# Design review: a minibinder against the tyrosine recombinase XerD

The target was XerD from Gammaproteobacteria, a tyrosine recombinase that helps separate chromosome dimers.

Target sequence: MQQQDSALIEQFLDALWIERNLAENTLASYRLDLQALAGWLALNNRSLLQAEALDLQAFLAERVEGGYKATSSARLLSAMRRLFQYLNREKMRADDPTALLASPKLPQRLPKDLSEAQVEALLQAPLRRSTVGAA

The site combined a helical surface running from Gln57 to Arg82, a loop from Leu101 to Ser115, and the following helix bearing Glu116, Val119, Glu120 and Leu123. A 66-residue minibinder met it with two helices.

Starting binder: PSHRQVYRSMLREFARAYARVMAEGATDADREELANLGVLIPIFLPSFHRKRAAGLVTDADLEAPQ

The predicted pose of the binder on its target:
């Protein structure tokens, strides 16, 4: 992890702590998640300020393939969204690369419980408004 | 874990998160988790298919939706 990225992460967490009064366990989890992202980016010759949507997708994919729990990766995505929204808000970046990572809209008439097969069918369709592209 | 086991685990976690969102008393955190899982599953599929094309994953490891 580059030293400048370590400083950005701590600056972000300090701002988040002041603004949201979040639990220390939540901030500690975000720190670990963002340090892992920054470390991975550094191995790929990128900083947090240089990260692109494709870098974030690649990191998430490697995380899932490495056997991390889906809920842990979902938390990582939340931390990334908050970080990049902060960097954009503070004008440290002109864009937010997580804005391209959109979930599909769910139809209103779905049953209360979904089977694995139903989830699979639901998520196979190309996203109507996704900027990530078809999967 | 195998790629098939990872994929099925993600489908199960989405189904669990969905049930929480549809239940009474669902929170914004529940909705955020579901939305994020909806992002992760489509991201996984292209990586999995790329490995299959390279011969690193067998067809038995992929349960094609349809």
């Amino acid at each position: 992890m580059q030293q400048q990225d370590s400083a950005l992460i701590e600056q972000f967490l300090d701002a988040l702590w002041i603004e949201r009064n979040l639990a220390e366990n939540t901030l500690a989890s975000y720190r670990l998640d963002l340090q892992a992202l920054a470390g991975w980016l550094a191995l790929n010759n990128r900083s947090l300020l240089q990260a692109e949507a494709l870098d974030l997708q690649a990191f998430l994919a490697e995380r899932v393939e490495g056997g991390y729990k889906a809920t842990s990766s979902a938390r990582l995505l939340s931390a990334m969204r908050r970080l990049f929204q902060y960097l954009n808000r503070e004008k440290m970046r002109a864009d937010d690369p997580t804005a391209l990572l959109a979930s599909p809209k769910l139809p209103q008439r779905l049953p209360k419980d979904l089977s694995e097969a139903q989830v699979e069918a639901l998520l196979q369709a190309p996203l109507r408004r996704s900027t990530v592209g078809a999967a | 874990p195998s790629h098939r086991q990872v994929y099925r685990s993600m489908l199960r976690e989405f189904a669990r998160a969905y049930a929480r969102v549809m239940a009474e008393g669902a929170t914004d955190a529940d909705r955020e988790e579901l939305a994020n899982l909806g992002v992760l599953i489509p991201i996984f599929l292209p990586s999995f298919h790329r490995k299959r094309a390279a011969g690193l994953v067998t067809d038995a490891d992929l349960e094609a939706p349809q």

All structures and binding outcomes here came from computation, with none measured experimentally. Each design was made from, and compared with, the best so far, called the baseline.

## 1. R12Y and L34G

Binder Arg12 formed a salt bridge with target Glu116, while binder Leu34 grazed target Leu106. The pair of changes was predicted to be deleterious. No reliable pose emerged, so the lost charge pair and a helix loosened by glycine were only possible causes.

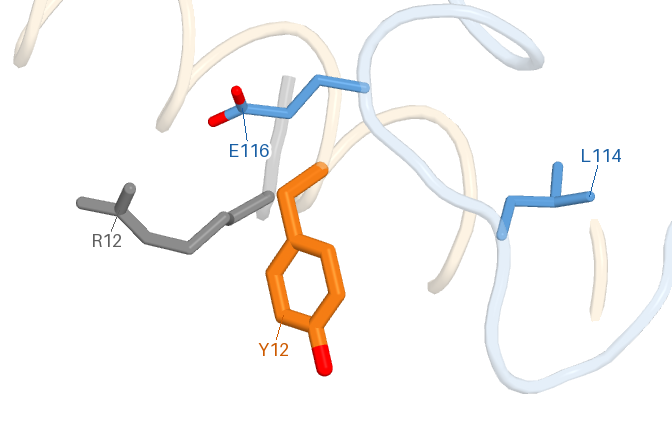
R12Y near target Leu114 and Glu116, with the old side chain gray, the new one orange and target residues blue. In every panel, a dashed line is a polar contact in that particular model; the discussion ignores those that don't recur across predictions.

## 2. L11A and L40Y

Binder Leu11 lay against target Glu116, Val119 and Glu120, and binder Leu40 against target Leu60, Ser73 and Ala74. Predicted binding was far weaker, and the complex could not be modelled confidently. Alanine may have left a gap, or tyrosine may have crowded its patch.

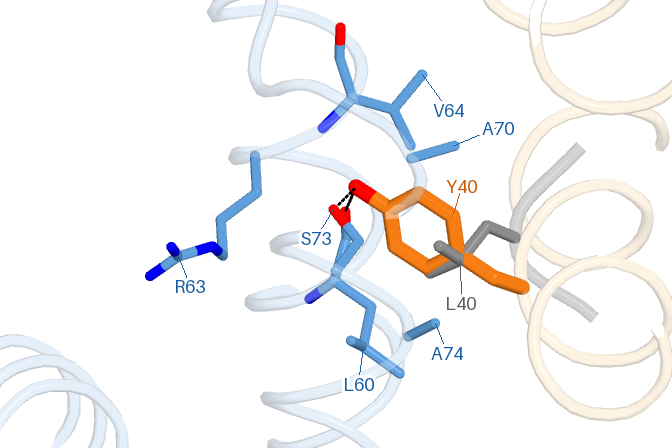
L40Y among target Leu60, Val64, Ser73 and Ala74.

## 3. L11I and K51Q

Binder Leu11 touched target Glu116, Val119 and Glu120; binder Lys51 had no steady partner. The changes were predicted to be neutral and were not kept. Isoleucine retained the first two contacts, suggesting that a similarly sized hydrophobic side chain sufficed.

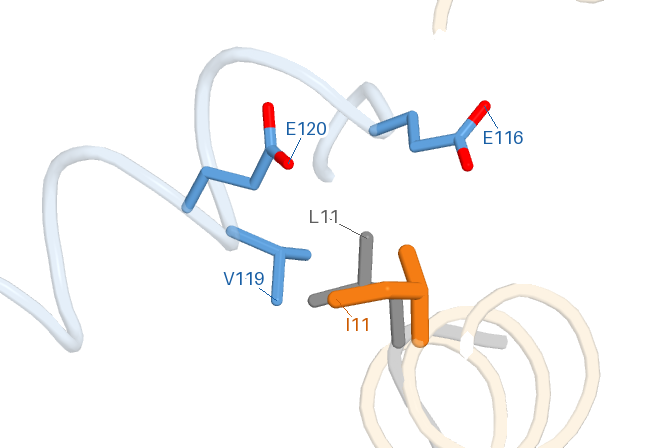
L11I beside target Glu116, Val119 and Glu120.

## 4. P42L

Pro42, in the binder's second helix, made no lasting target contact. Predicted affinity was much higher with leucine, and this design became the baseline. Leu42 reached target Pro104, and binder Leu45 gained target Gln124. Leucine probably added hydrophobic packing while restoring the backbone hydrogen bond that proline cannot donate.

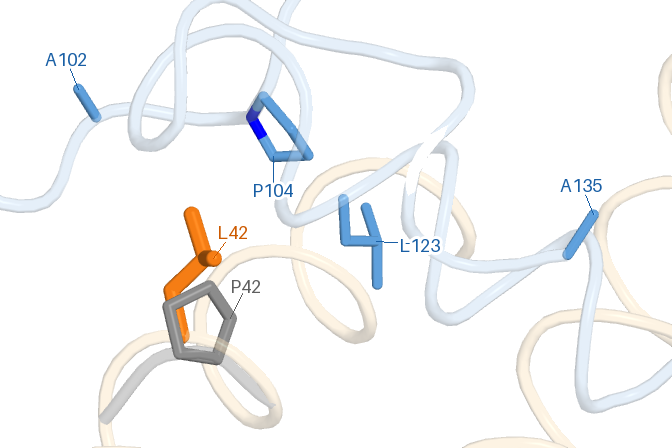
P42L near target Ala102, Pro104 and Leu123.

## 5. H3Y and V39T

Binder His3 brushed target Glu65, and binder Val39 rested on target Leu77, Leu101 and Ser103. Together the changes were predicted to be beneficial, and both were carried forward.

Tyr3 packed against target Glu65, while Thr39 kept target Leu77 and hydrogen-bonded to the backbone of target Ala102. Threonine offers valine's shape with a hydroxyl, which may suit exposed loop backbone, though neither change was tested alone.

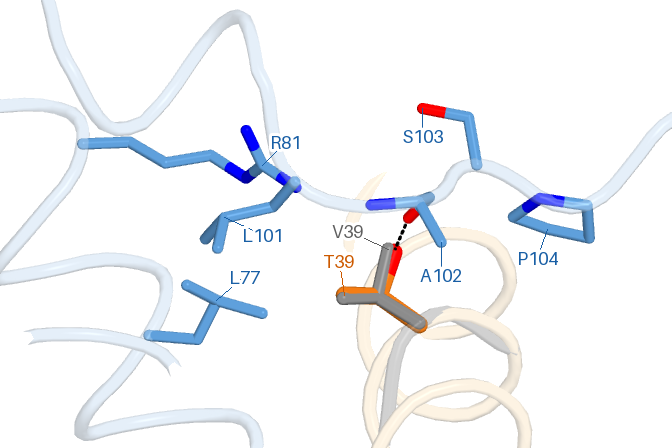
V39T with target Leu77, Ala102 and Ser103.

## 6. E13D

Glu13, on the binder's first helix, leaned on target Ala70 and Thr71. Shortening it was predicted to be harmful. Aspartate kept the charge but only skimmed both residues, so reach appeared to matter.

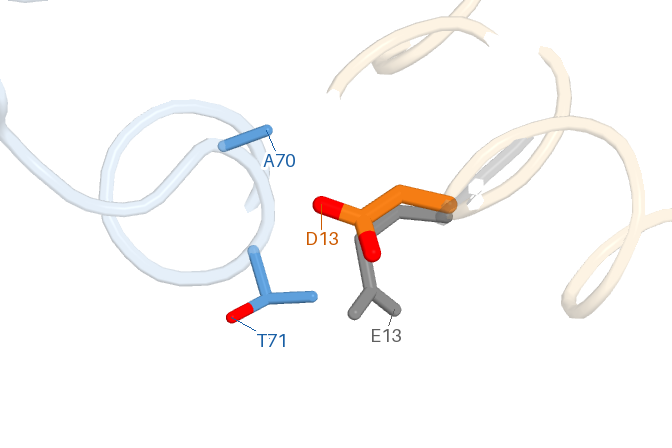
E13D beside target Ala70 and Thr71.

## 7. Q5E, E13D and A15V

In the binder, Gln5 had no steady contact, Glu13 met target Ala70 and Thr71, and Ala15 grazed target Leu114 and Val119. Predicted affinity was lower. Glu5 stayed free, Asp13 held both contacts this time, and Val15 met target Leu114 and Glu116. Binder Tyr7 and Leu11 lost packing against target Glu120, which may have contributed.

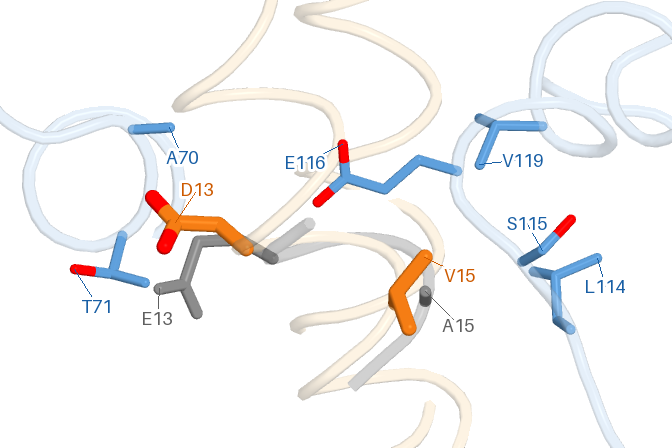
E13D and A15V with target Ala70, Thr71, Leu114 and Glu116.

## 8. M22Q, L45S and F48K

Binder Met22 touched target Lys112, binder Leu45 touched target Gln124, and binder Phe48 brushed target Glu65. The combination was predicted to be damaging. None of the polar replacements held a contact, and binder Asn36 lost hydrogen bonds to target Ala74 and Ser78. Some of this peripheral hydrophobic packing was probably useful.

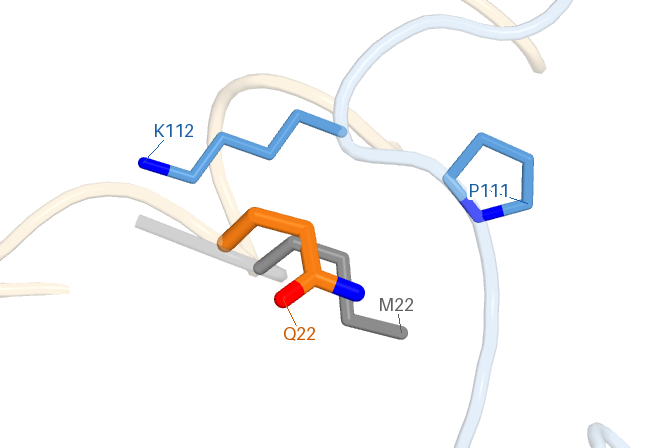
M22Q near target Pro111 and Lys112.

## 9. A15V

Binder Ala15 made only glancing contact with target Leu114 and Val119. With valine alone, predicted binding was weaker. Val15 pressed on target Leu114 and Glu116, but binder Arg12 lost its salt bridge to that glutamate and binder Leu11 lost target Glu120. In this baseline, the added bulk may have cost its neighbors more than it supplied.

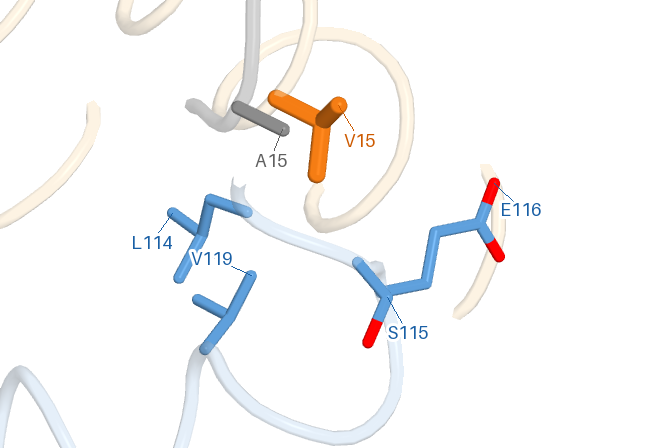
A15V among target Leu114, Glu116 and Val119.

## 10. L42F and S47N

Binder Leu42 sat against target Ala102, Ser103, Pro104 and Leu123, while binder Ser47 skimmed target Ala61 and Glu65. These changes were predicted to be deleterious. Phe42 added target Leu127 and Asn47 hydrogen-bonded to target Glu65, so the contacts did not explain the decline.

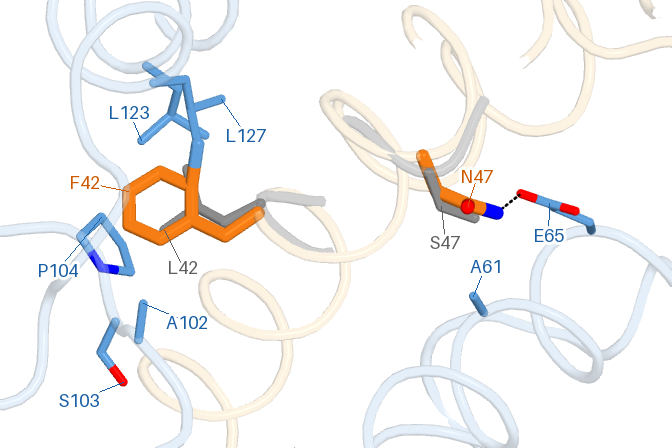
L42F and S47N with target Glu65, Pro104, Leu123 and Leu127.

## 11. F14W, A35V and F44Y

On the binder, Phe14 covered target Val119 and Leu123, Ala35 grazed target Pro104, and Phe44 met target Glu65. Predicted affinity was far lower. Trp14 traded target Val119 for Leu110, Val35 made only light contact, and Tyr44 added target Val64. Binder Arg12 lost its salt bridge and binder Tyr18 its hydrogen bond, suggesting that the combined bulk unsettled the first helix.

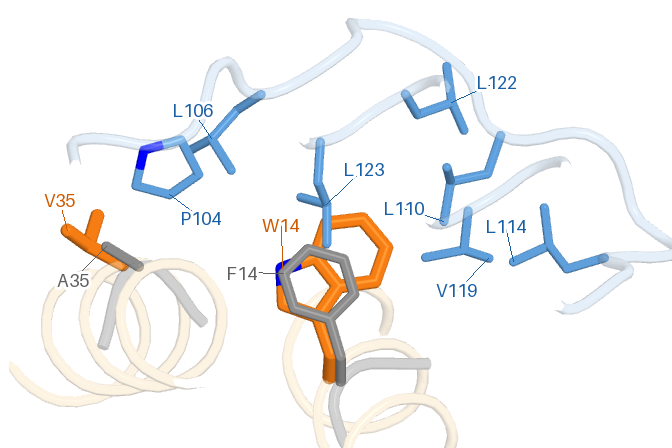
F14W and A35V near target Pro104, Leu110, Val119 and Leu123.

## 12. Y18I, A35M and L42Y

Binder Tyr18 lay along target Leu110 to Leu114, hydrogen-bonding to the Pro111 backbone. Binder Ala35 brushed target Pro104, and binder Leu42 bridged that loop and target Leu123. The set was predicted to be tolerated, leaving the baseline unchanged.

Ile18 kept only target Leu110 and Leu114, Met35 packed against target Pro104, and Tyr42 hydrogen-bonded to the target's Leu123 backbone. Gains may have offset losses.

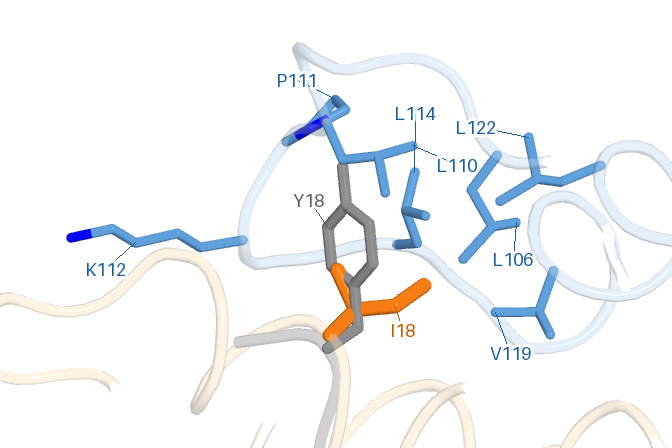
Y18I beside target Leu110, Pro111 and Leu114.

## 13. I41M

Binder Ile41 rested on target Leu123. Methionine was predicted to be harmful, although it kept that contact and added target Val119. The contacts gave no explanation; ordering a more flexible side chain was one possible cost.

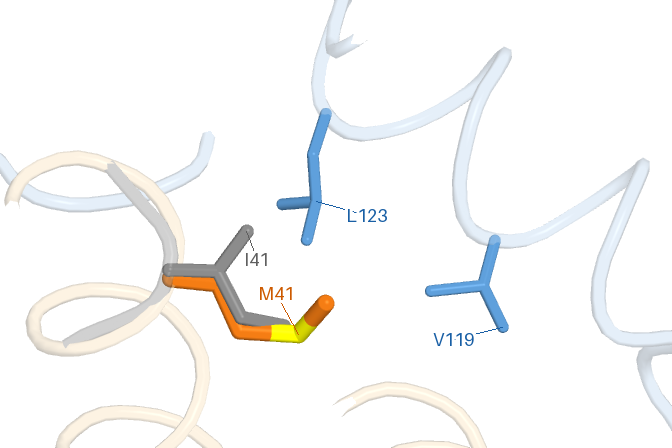
I41M with target Val119 and Leu123.

## 14. A15V, P46A and R50A

Binder Ala15 skimmed target Leu114 and Val119, while Pro46 and Arg50 in the binder's second helix had no steady partners. The trio was predicted to be advantageous and entered the baseline.

Val15 met target Glu116, which lost its salt bridge to binder Arg12, and neither alanine engaged the target. Since A15V alone had been unfavorable, the gain probably depended on one or both alanines, perhaps through a more regular helix without proline.

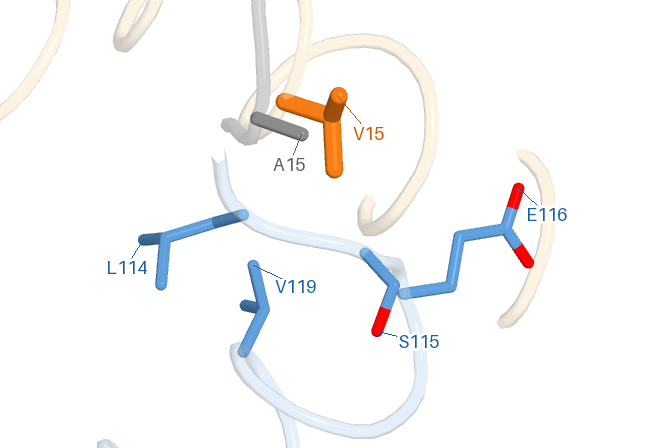
A15V near target Leu114, Ser115 and Glu116.

## 15. Y18F

Binder Tyr18 touched target Leu110, Pro111, Asp113 and Leu114 and hydrogen-bonded to the Pro111 backbone. Removing its hydroxyl was predicted to be harmless but was not adopted. Phe18 kept all those partners except Pro111, suggesting that packing mattered more than the hydrogen bond.

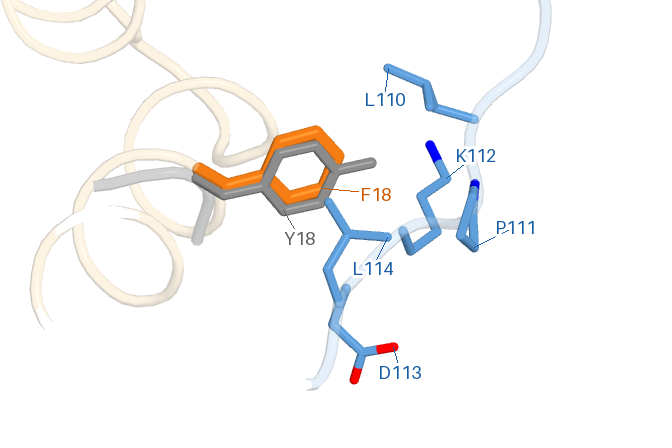
Y18F along target Leu110 to Leu114.

## 16. I43F

Binder Ile43 sat on target Leu60 and Ala61. Predicted binding was weaker with phenylalanine. The ring touched target Gln57, Leu60 and Leu101, while binder Thr39 lost packing against target Ala102. The larger group may have nudged the loop away.

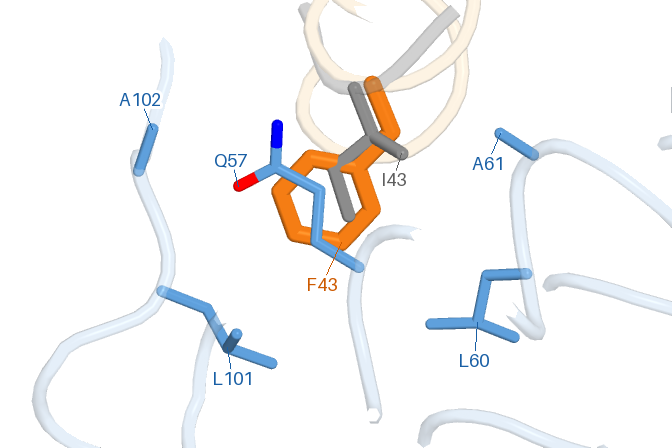
I43F among target Gln57, Leu60, Ala61 and Leu101.

## 17. V15A and Y18F

Binder Val15 contacted target Glu116, and binder Tyr18 lined the target loop around Pro111. Predicted affinity was about the same, so the baseline stood. Ala15 made only light contact, Phe18 met target Leu110, Lys112 and Leu114, and binder Arg12 regained its salt bridge. With Y18F neutral alone, valine appeared dispensable.

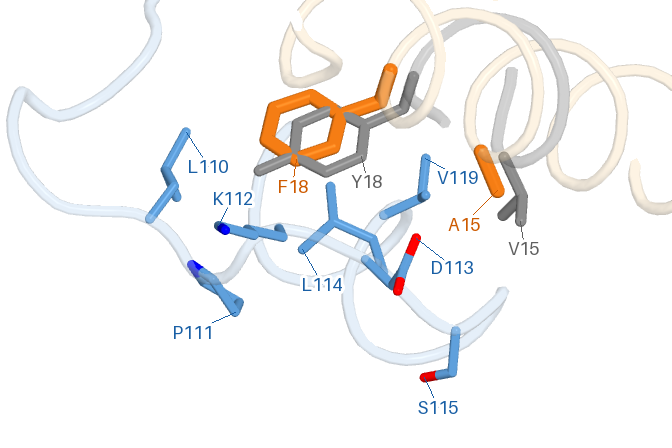
Y18F and V15A with target Leu110, Lys112, Leu114 and Val119.

## 18. L11N and I43E

Binder Leu11 lay on target Glu116, Val119 and Glu120, and binder Ile43 on target Leu60 and Ala61. The changes were predicted to be severely damaging. The binder took a different pose, with Asn11 against target Ala61 and Val64 and Glu43 disengaged. Losing hydrophobic anchors on both helices likely undid the original fit.

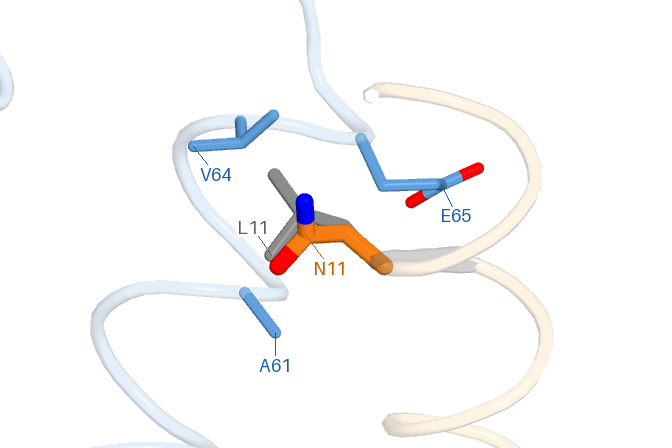
L11N near target Ala61, Val64 and Glu65, with the old binder laid onto the new pose.

## 19. E32D

Binder Glu32 hydrogen-bonded to target Ser78 and formed a salt bridge with target Arg82. The change was predicted to be neutral and was not retained. Asp32 held neither interaction, suggesting that they added little, perhaps because water competed for them.

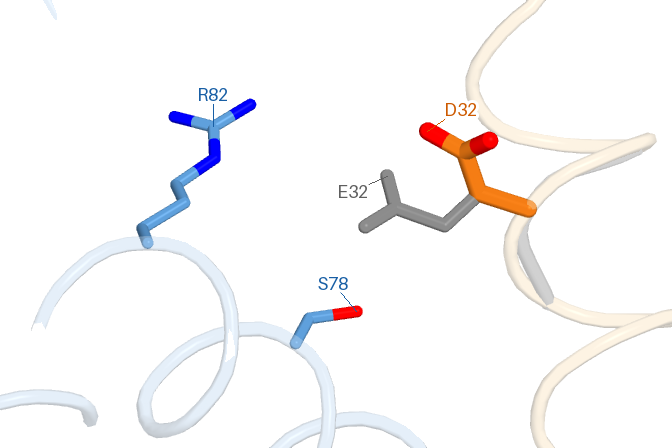
E32D beside target Ser78 and Arg82.

## The final design and what XerD wanted

Design 14 was the best overall, carrying H3Y, A15V, V39T, P42L, P46A and R50A. Its interface was confidently modelled, and its predicted binding was far stronger than the starting binder's.

Final binder: PSYRQVYRSMLREFVRAYARVMAEGATDADREELANLGTLILIFLASFHAKRAAGLVTDADLEAPQ

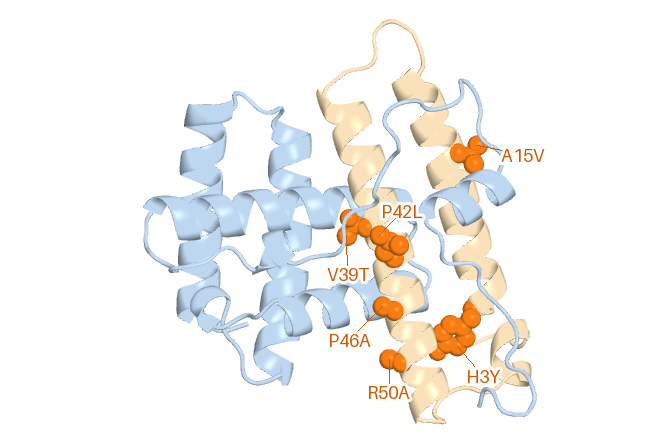
The final complex, with the target pale blue, the binder pale orange and side chains that differ from the start as orange spheres.

The predictions favored medium-sized aliphatic side chains at the center of the interface: binder Leu11 on target Val119, binder Leu40 and Ile43 on target Leu60, and binder Ile41 on target Leu123. The clearest single gain came from leucine replacing proline at binder position 42, against target Pro104.

Around that core, they favored glutamate's reach at binder position 13 and accepted either tyrosine or phenylalanine at 18. Binder Tyr3 with Thr39, and Ala46 with Ala50, were supported only in combination. Binder Asn36 hydrogen-bonded to target Ala74, Ser78 and Arg81 but was never varied, while the salt bridge from binder Glu32 appeared optional.

The predictions disfavored methionine at binder position 41, phenylalanine at 43, and valine at 15 without the accompanying alanines. The largest predicted losses came from combined changes that shrank, enlarged or made polar the hydrophobic anchors at binder positions 11, 14, 40 and 43.